Side-chain replacements in a minibinder against a universal stress protein

The target was a universal stress protein from Pseudomonadota.

Target sequence: MKVLFASDGSDCSDRAARYLAGTLRRNTVDLRVTLLYVDAPMIGGAASALGERRVAEILRENSEAALGPSRRRLKRARIRFDERHAVGNPAQYISRLADKERFDLIVMGSHGRTLLGGIVLGSVTQRVLAQCTVPVLIVR

Starting binder sequence: QETEEVLPFIKKEDGKIRQVIQFTIDQVGDSVSLTITIPTAPDEDGEPEKKKKVTEKAESREEALDLAFRFILEAIKE

Predicted structure:
């Protein structure tokens, strides 16, 4: 089973990582995970002012903040996974990757307030659902 | 009494959202139960959406999560 896990370092993403490393791992044969973070592009003026070295440091720091906790959980659970970090539009990148590489499931955290049993989804999650045919598991 | 929504699961067919399945874990002391809520969309316009609820007892919160995830994995295979 091939899972695309989009992590951004939030509490929702960490809860998703716990379910993936525990419950999903326990109930799945041959689980393979791609751990993904899609970083927002820097505004051009900010990138020029900081220089290439500082830009690379910031991107590395963002990647570690988003992926580090989830990486540790997947390693402890002995899950087979690879990591990816991209810069761009998160919903577009997630949707394209899931379709192109034929993932069975997308797992992602979503900020949202559930009132009276309703589902409130973040903008990235809503856009993924609109663009992708792959089933999505949303953790809140 | 503690109530926890475990995970919303969204299954998509033909580029449209077809099912939103919700799982609720209720724990009162040592008593744990899993409720699965499945919307049954009517085929006719103007009819209100109905929800089917199935409640199962579990020995622990961990077992309730296992039941919920097994349901999700079966739905993916369809």
């Amino acid at each position: 089973m091939k899972v695309l896990f989009a992590s951004d370092g939030s509490d929702c993403s960490d809860r998703a990582a716990r379910y993936l490393a525990g419950t999903l791992r326990r109930n799945t044969v041959d689980l393979r995970v791609t751990l993904l973070y899609v970083d927002a592009p820097m505004i051009g003026g900010a990138a020029s002012a900081l220089g290439e070295r500082r830009v690379a440091e910031i991107l590395r720091e963002n990647s570690e903040a988003a992926l580090g906790p989830s990486r540790r959980r997947l390693k402890r659970a002995r899950i087979r996974f690879d990591e990816r970090h991209a810069v761009g539009n998160p919903a577009q990148y997630i949707s394209r990757l899931a379709d192109k590489e034929r993932f069975d499931l997308i797992v992602m955290g979503s900020h949202g307030r559930t009132l009276l049993g309703g589902i409130v989804l973040g903008s990235v999650t809503q856009r993924v659902l609109a663009q992708c045919t792959v089933p999505v598991l949303i953790v809140r | 009494q503690e109530t926890e929504e475990v995970l919303p699961f969204i299954k998509k067919e033909d580029g449209k959202i077809r099912q939103v399945i919700q799982f609720t874990i209720d724990q009162v002391g040592d008593s744990v139960s899993l409720t699965i809520t499945i919307p049954t969309a009517p085929d006719e316009d103007g009819e209100p959406e109905k929800k089917k609820k199935v409640t199962e007892k579990a020995e622990s919160r961990e077992e309730a999560l296992d039941l919920a995830f097994r349901f999700i994995l079966e739905a993916i295979k369809e």

All structures were predicted, and the effect of each replacement was judged from those predictions rather than measured.

Step 1. The starting binder received V to A at position 6, L to Y at position 7 and F to L at position 69, and the modelled interface deteriorated. On the binder's first strand, V6 had lacked steady contact, while L7 had rested against target Y19, L137 and V139. Binder helix residue F69 had covered target Y19, T23 and L24. The variant could not be placed reliably, and no single replacement could be blamed.

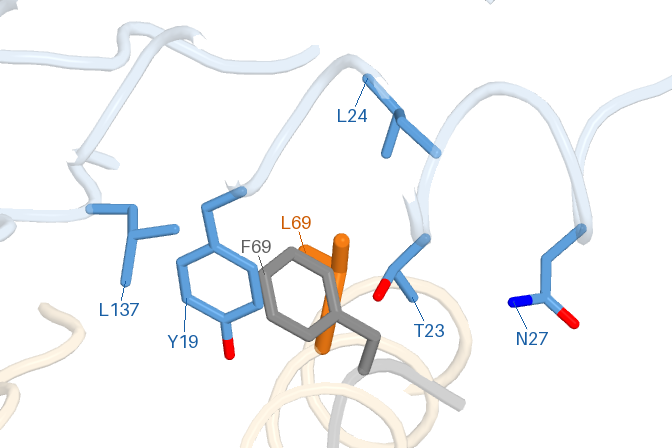
F to L at position 69, with the old side chain gray, the new one orange and target Y19, T23, L24, N27 and L137 blue. Each close-up shows one of several predicted models, with close polar atoms joined by dashes; only those that persist from model to model count as bonds in the text.

Step 2. The calculation disfavored the combination of I to L at position 10, D to N at position 66 and R to A at position 70. Binder I10 had lain against target L129 and I138. In the helix, D66 had formed a salt bridge with target R26, and both D66 and R70 had hydrogen-bonded to target N27. Altered packing or lost polar contacts may have mattered, but no dependable pose emerged.

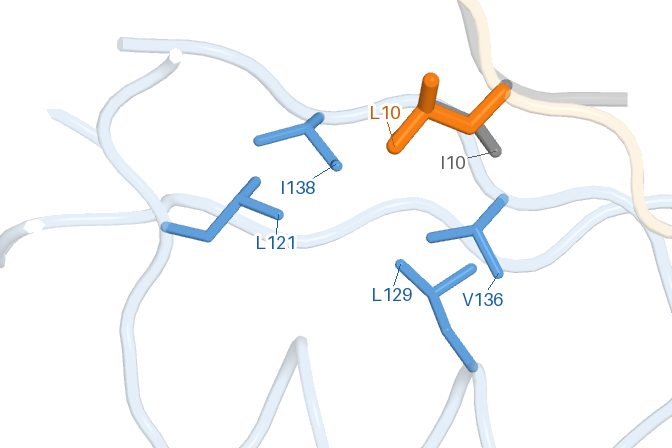
I to L at position 10, beside target L121, L129, V136 and I138.

Step 3. L to N at position 73 was predicted to weaken binding. This helix leucine had nestled among target M1, L24 and N27. A shorter, polar amide probably suited that partly hydrophobic patch poorly, although the variant's placement was uncertain.

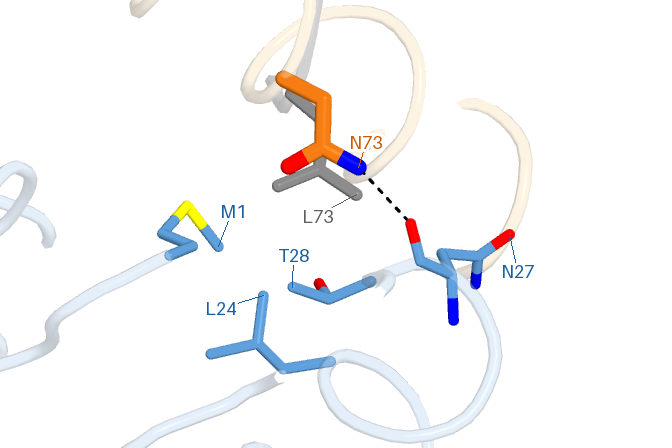
L to N at position 73, near target M1, L24, N27 and T28.

Step 4. With P to W at position 39, the modelled interface improved greatly. The proline, on the third strand, had made no lasting contact, whereas the large indole reached target L116, plausibly burying more nonpolar surface. Binder F9 and I72 also gained contacts with target L105 and L137, respectively. The hydrogen bond to target Y19 passed from binder E4 to E5, and binder K12 lost its packing against target L129. This variant became the running best.

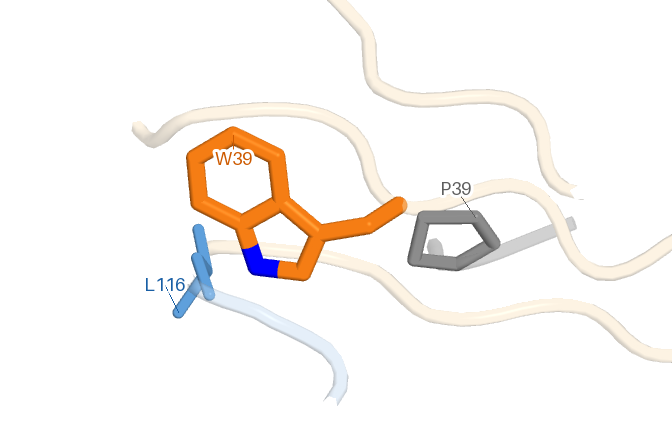
P to W at position 39, with target L116.

Step 5. L to N at position 7 was strongly disfavored by the calculation. In the running best, this strand leucine had lain against target Y19 and V139. The variant had no reliable pose, perhaps because asparagine is costly to bury against nonpolar groups.

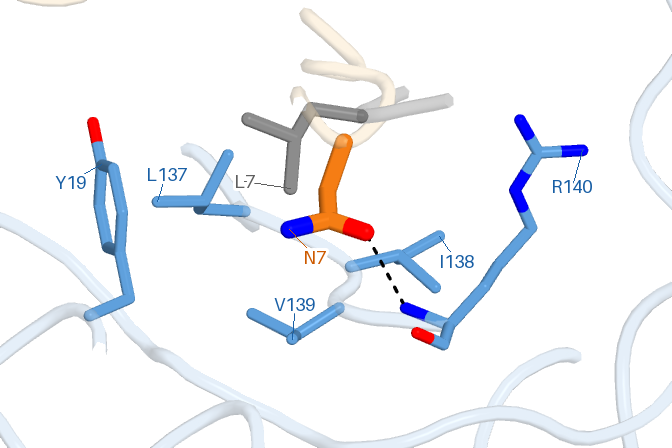
L to N at position 7, beside target Y19 and L137 through R140.

Step 6. L to F at position 65 was predicted to weaken binding substantially. The leucine had fitted between the binder helix and target Y19 and T23. Phenylalanine kept the hydrophobic character, so its larger, rigid ring may have been the difficulty, but the complex was too uncertain to confirm this.

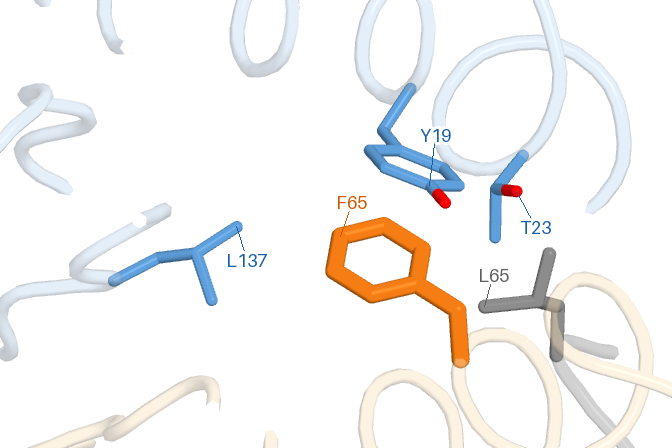
L to F at position 65, near target Y19, T23 and L137.

Step 7. After I to F at position 10, F to Y at position 69 and I to K at position 72, the modelled interface deteriorated sharply. Binder I10 had contacted target L129 and I138, while binder F69 and I72 had shared target L137. Extra bulk, a hydroxyl and a charge thus entered largely nonpolar sites together. No trustworthy pose resulted, and their effects could not be separated.

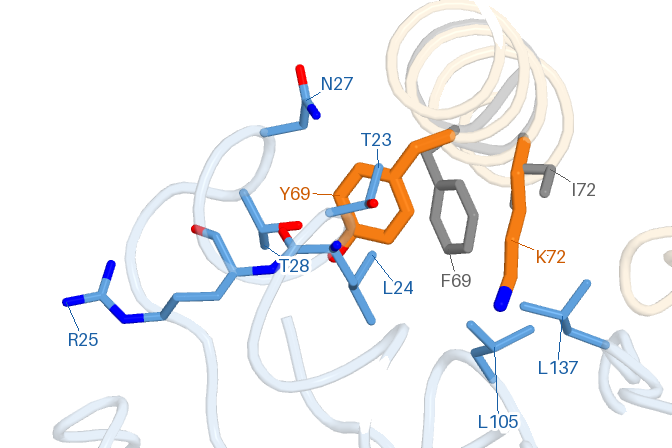
F to Y at position 69 and I to K at position 72, overlaid on the earlier pose, with target residues including T23, L24, L105 and L137.

Step 8. The calculation strongly disfavored R to T at position 61. The helix arginine had only grazed target Y19, and threonine made no steady contact. Binder V20 lost target I119, while binder K11 and K12 gained contacts among target L129, A130 and P135. These changes did not explain so large an effect.

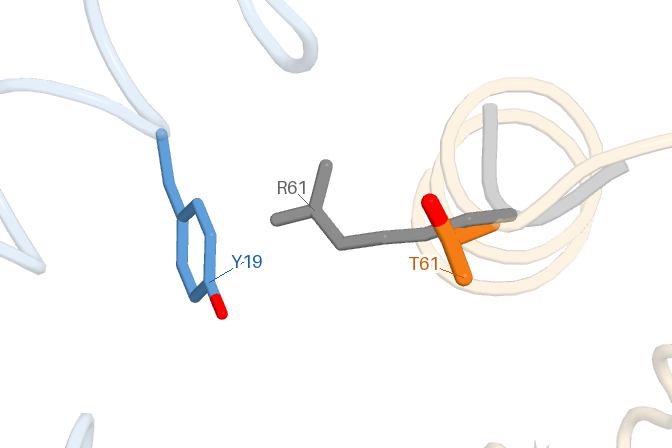
R to T at position 61, with target Y19.

Step 9. Together, F to L at position 9, W to S at position 39 and L to I at position 65 were predicted to weaken binding greatly. Binder F9 had covered target L105, P135 and L137, W39 had reached target L116, and L65 had met target Y19 and T23. Losing two aromatic rings or adding a beta-branched residue to the helix could have contributed, but the binder could not be positioned with confidence.

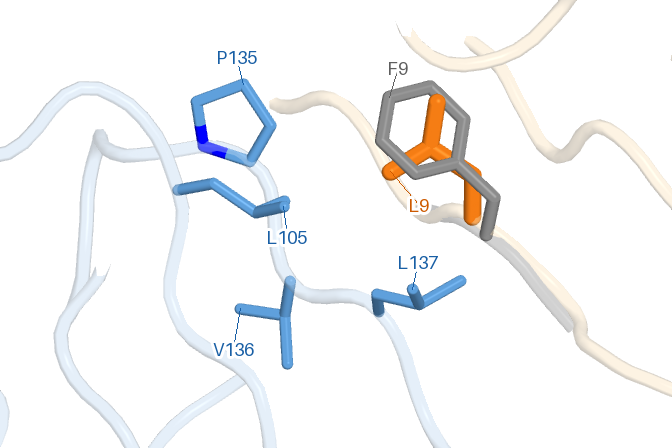
F to L at position 9, beside target L105, P135, V136 and L137.

Step 10. P to L at position 8 was strongly favored by the calculation. The proline had touched target I119 and I138 and made a backbone hydrogen bond with the latter. Leucine instead settled against target L137, and the pose shifted. Binder L7 left target Y19 and V139 and took over the pairing with I138, suggesting that the strand had slipped by one residue. Binder E5 gained backbone pairing with target R140, and E4 recovered the bond to target Y19. Proline lacks an amide hydrogen, so its removal may have allowed more regular strand pairing. The replacement joined W39 in the running best.

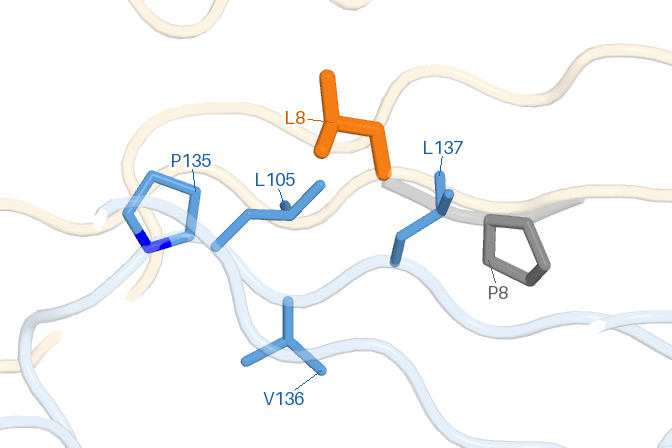
P to L at position 8, with the old binder laid onto the new pose beside target L105, P135, V136 and L137.

Step 11. Combining L to I at position 7, E to P at position 13 and R to N at position 70 improved the modelled interface. Binder I7 retained the contacts with target I138 and R140 and added I119, consistent with isoleucine's suitability for strands. Binder N70 hydrogen-bonded to target N27, which arginine had only brushed in this pose. Loop position 13 remained marginal to target T133, and binder E62 lost its packing against target R26. All three replacements were carried forward, their individual contributions unresolved.

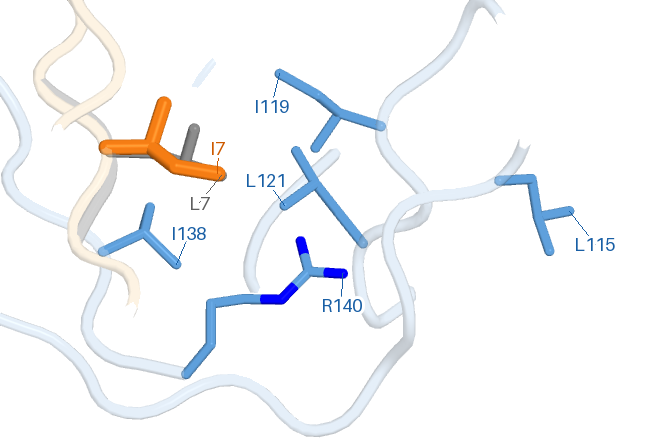
L to I at position 7, among target L115, I119, L121, I138 and R140.

Step 12. F to L at position 69, now made alone, was predicted to weaken binding markedly. Leucine still met target Y19, T23 and L24 and added N27, but no longer reached L137. The phenyl ring therefore appeared valuable for spanning the target's helix and strand.

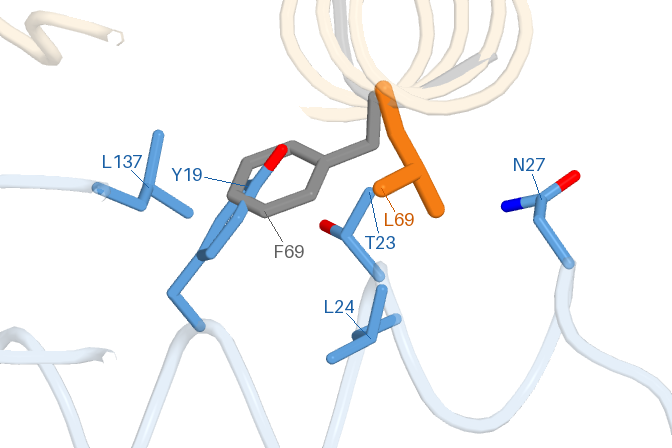
F to L at position 69, facing target Y19, T23, L24, N27 and L137.

Step 13. K to F at position 12 was disfavored by the calculation. Both side chains at this loop position merely skimmed target T133, so the contacts offered no explanation. Leaving a hydrophobic ring exposed was one possible cost.

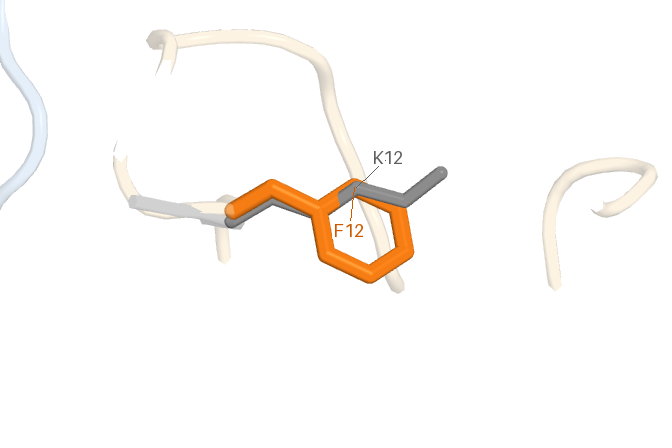
K to F at position 12, with no target residue near enough to draw.

Step 14. With F to M at position 9, the modelled interface deteriorated. Methionine preserved the backbone bond to target V136 and the packing against L129 and I138, but lost L121. Although binder K11 gained contact with target L129, the slimmer, flexible methionine presumably filled this site less completely than the ring.

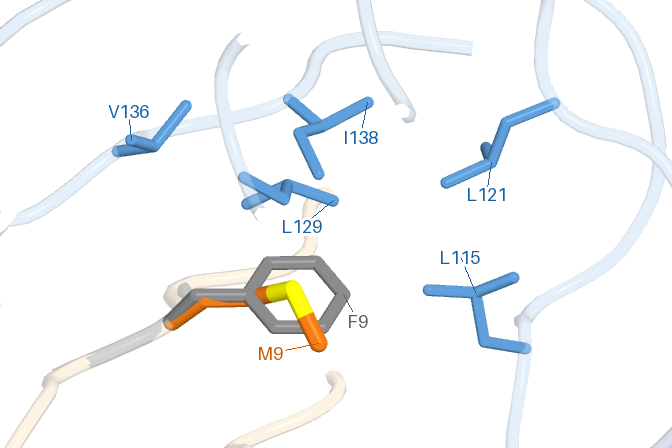
F to M at position 9, among target L115, L121, L129, V136 and I138.

Step 15. N to I at position 70 left predicted binding essentially unchanged. The hydrogen bond to target N27 gave way to a glancing contact, suggesting that it contributed little. The running best kept asparagine.

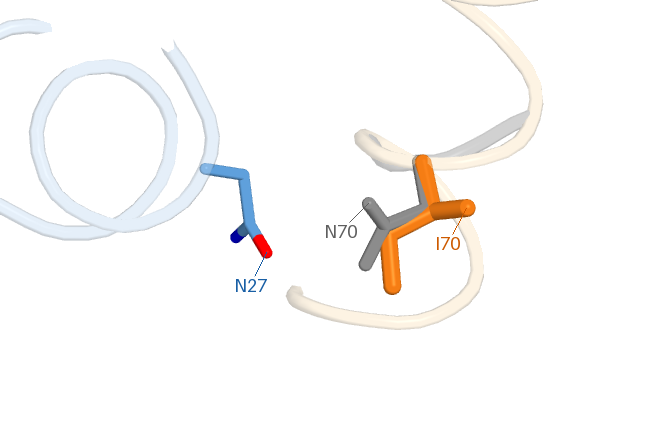
N to I at position 70, with target N27.

Step 16. The calculation was about neutral toward Q to F at position 22. On the second strand, glutamine had scarcely reached target T114. Phenylalanine leaned against target I119, while binder E5 lost its packing against target R140. Gain and loss may have cancelled, and the replacement was not retained.

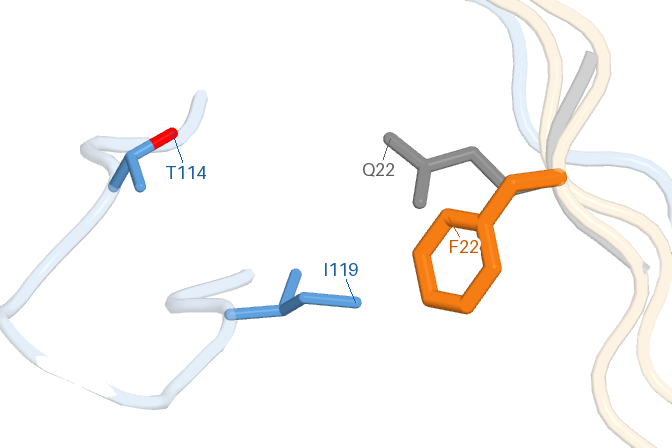
Q to F at position 22, near target T114 and I119.

Step 17. E to N at position 5, V to N at position 6 and E to Y at position 62 were jointly predicted to weaken binding. Binder position 5 lost its salt bridge, backbone bond and packing with target R140, and position 6 exchanged target Y19 and L137 for V139. Hydrogen bonds to target Y19 and N27 also disappeared. New contacts, including binder Y62 against target R26, apparently did not compensate.

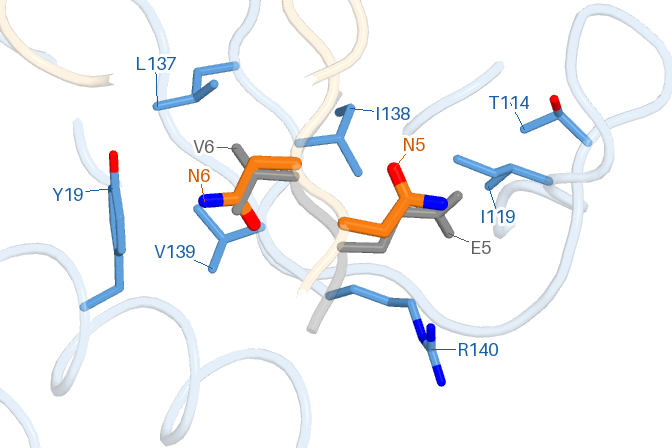
V to N at position 6 and E to N at position 5, with target residues including Y19, L137, V139 and R140.

Step 18. L to M at position 73 made the modelled interface deteriorate considerably. Methionine retained target M1 but lost L24 and N27. Binder F69 also moved from target L137 toward N27, and binder E4 lost its bond to target Y19. Taken with step 3, this suggested that the site depended on leucine's branched shape as well as its hydrophobicity.

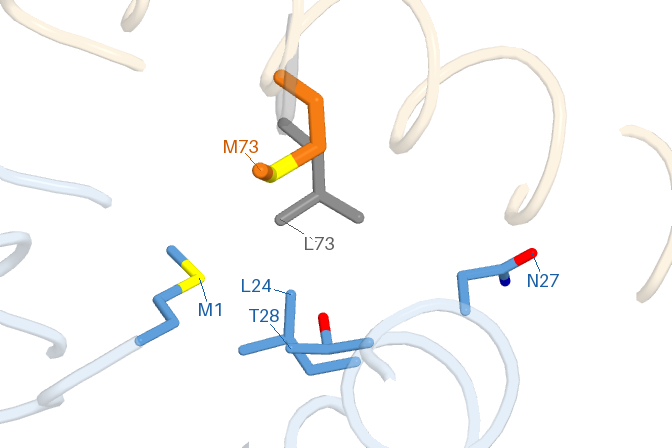
L to M at position 73, beside target M1, L24, N27 and T28.

Step 19. The combination of E to D at position 5, V to A at position 6 and K to A at position 11 was heavily disfavored by the calculation. Aspartate preserved the interactions with target R140. However, binder A6 lost valine's packing against target Y19 and L137, and A11, though still touching target T133, lacked the amine that had bonded to the backbone of L129 and C132. The alanines were thus the likelier causes, although neither was tested alone.

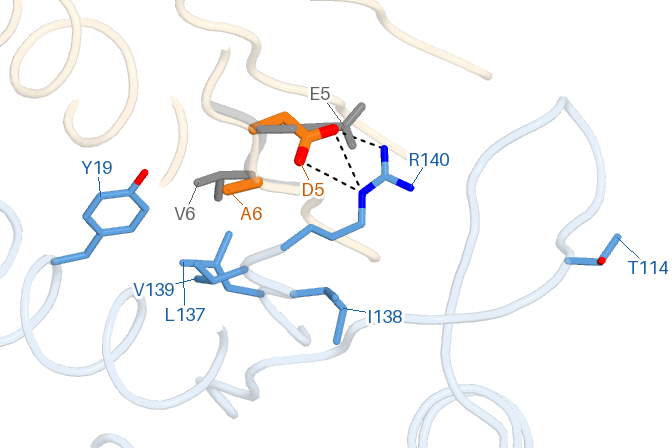
E to D at position 5 and V to A at position 6, with target residues including Y19, L137 and R140.

The best design overall came from step 11 and was predicted to bind far more strongly than the start. It carried I7, L8, P13, W39 and N70.

Final binder sequence: QETEEVILFIKKPDGKIRQVIQFTIDQVGDSVSLTITIWTAPDEDGEPEKKKKVTEKAESREEALDLAFNFILEAIKE

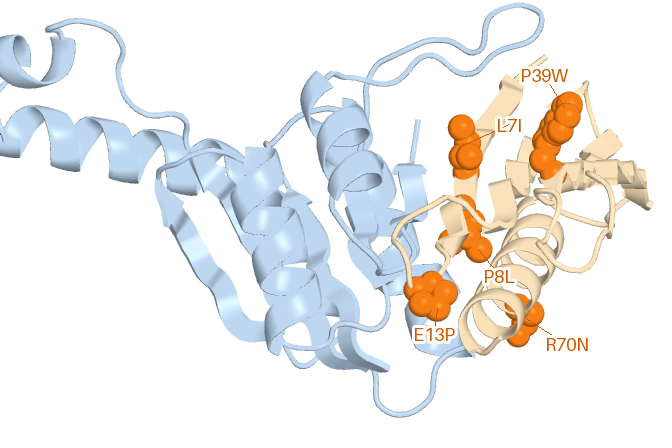
The final complex, with the target pale blue, the binder pale orange and side chains that differ from the start as orange spheres.

The predictions favored a binder whose first strand paired with the target backbone at V136, I138 and R140, with leucine rather than proline at position 8. Along that strand they favored nonpolar side chains: V6 against target Y19 and L137, I7 against target I119, L8 against target L137, and aromatic F9 across target L121, L129 and I138. Charged residues flanked this stretch, with an acid at position 5 meeting target R140 and K11 bonding to the target backbone. Tryptophan at position 39 was also favored, having reached target L116 when introduced.

On the binder helix, the predictions favored leucine at positions 65 and 73 and phenylalanine at 69, together covering target M1, Y19, T23, L24 and L137. Binder I72 and I76 extended this face, and D66 paired with target R26. Positions 22 and 70 tolerated the replacements tried. The calculation argued against polar residues in the hydrophobic contacts, against even conservative changes of shape at positions 9, 65, 69 and 73, and, for unclear reasons, against threonine at 61 and phenylalanine at 12.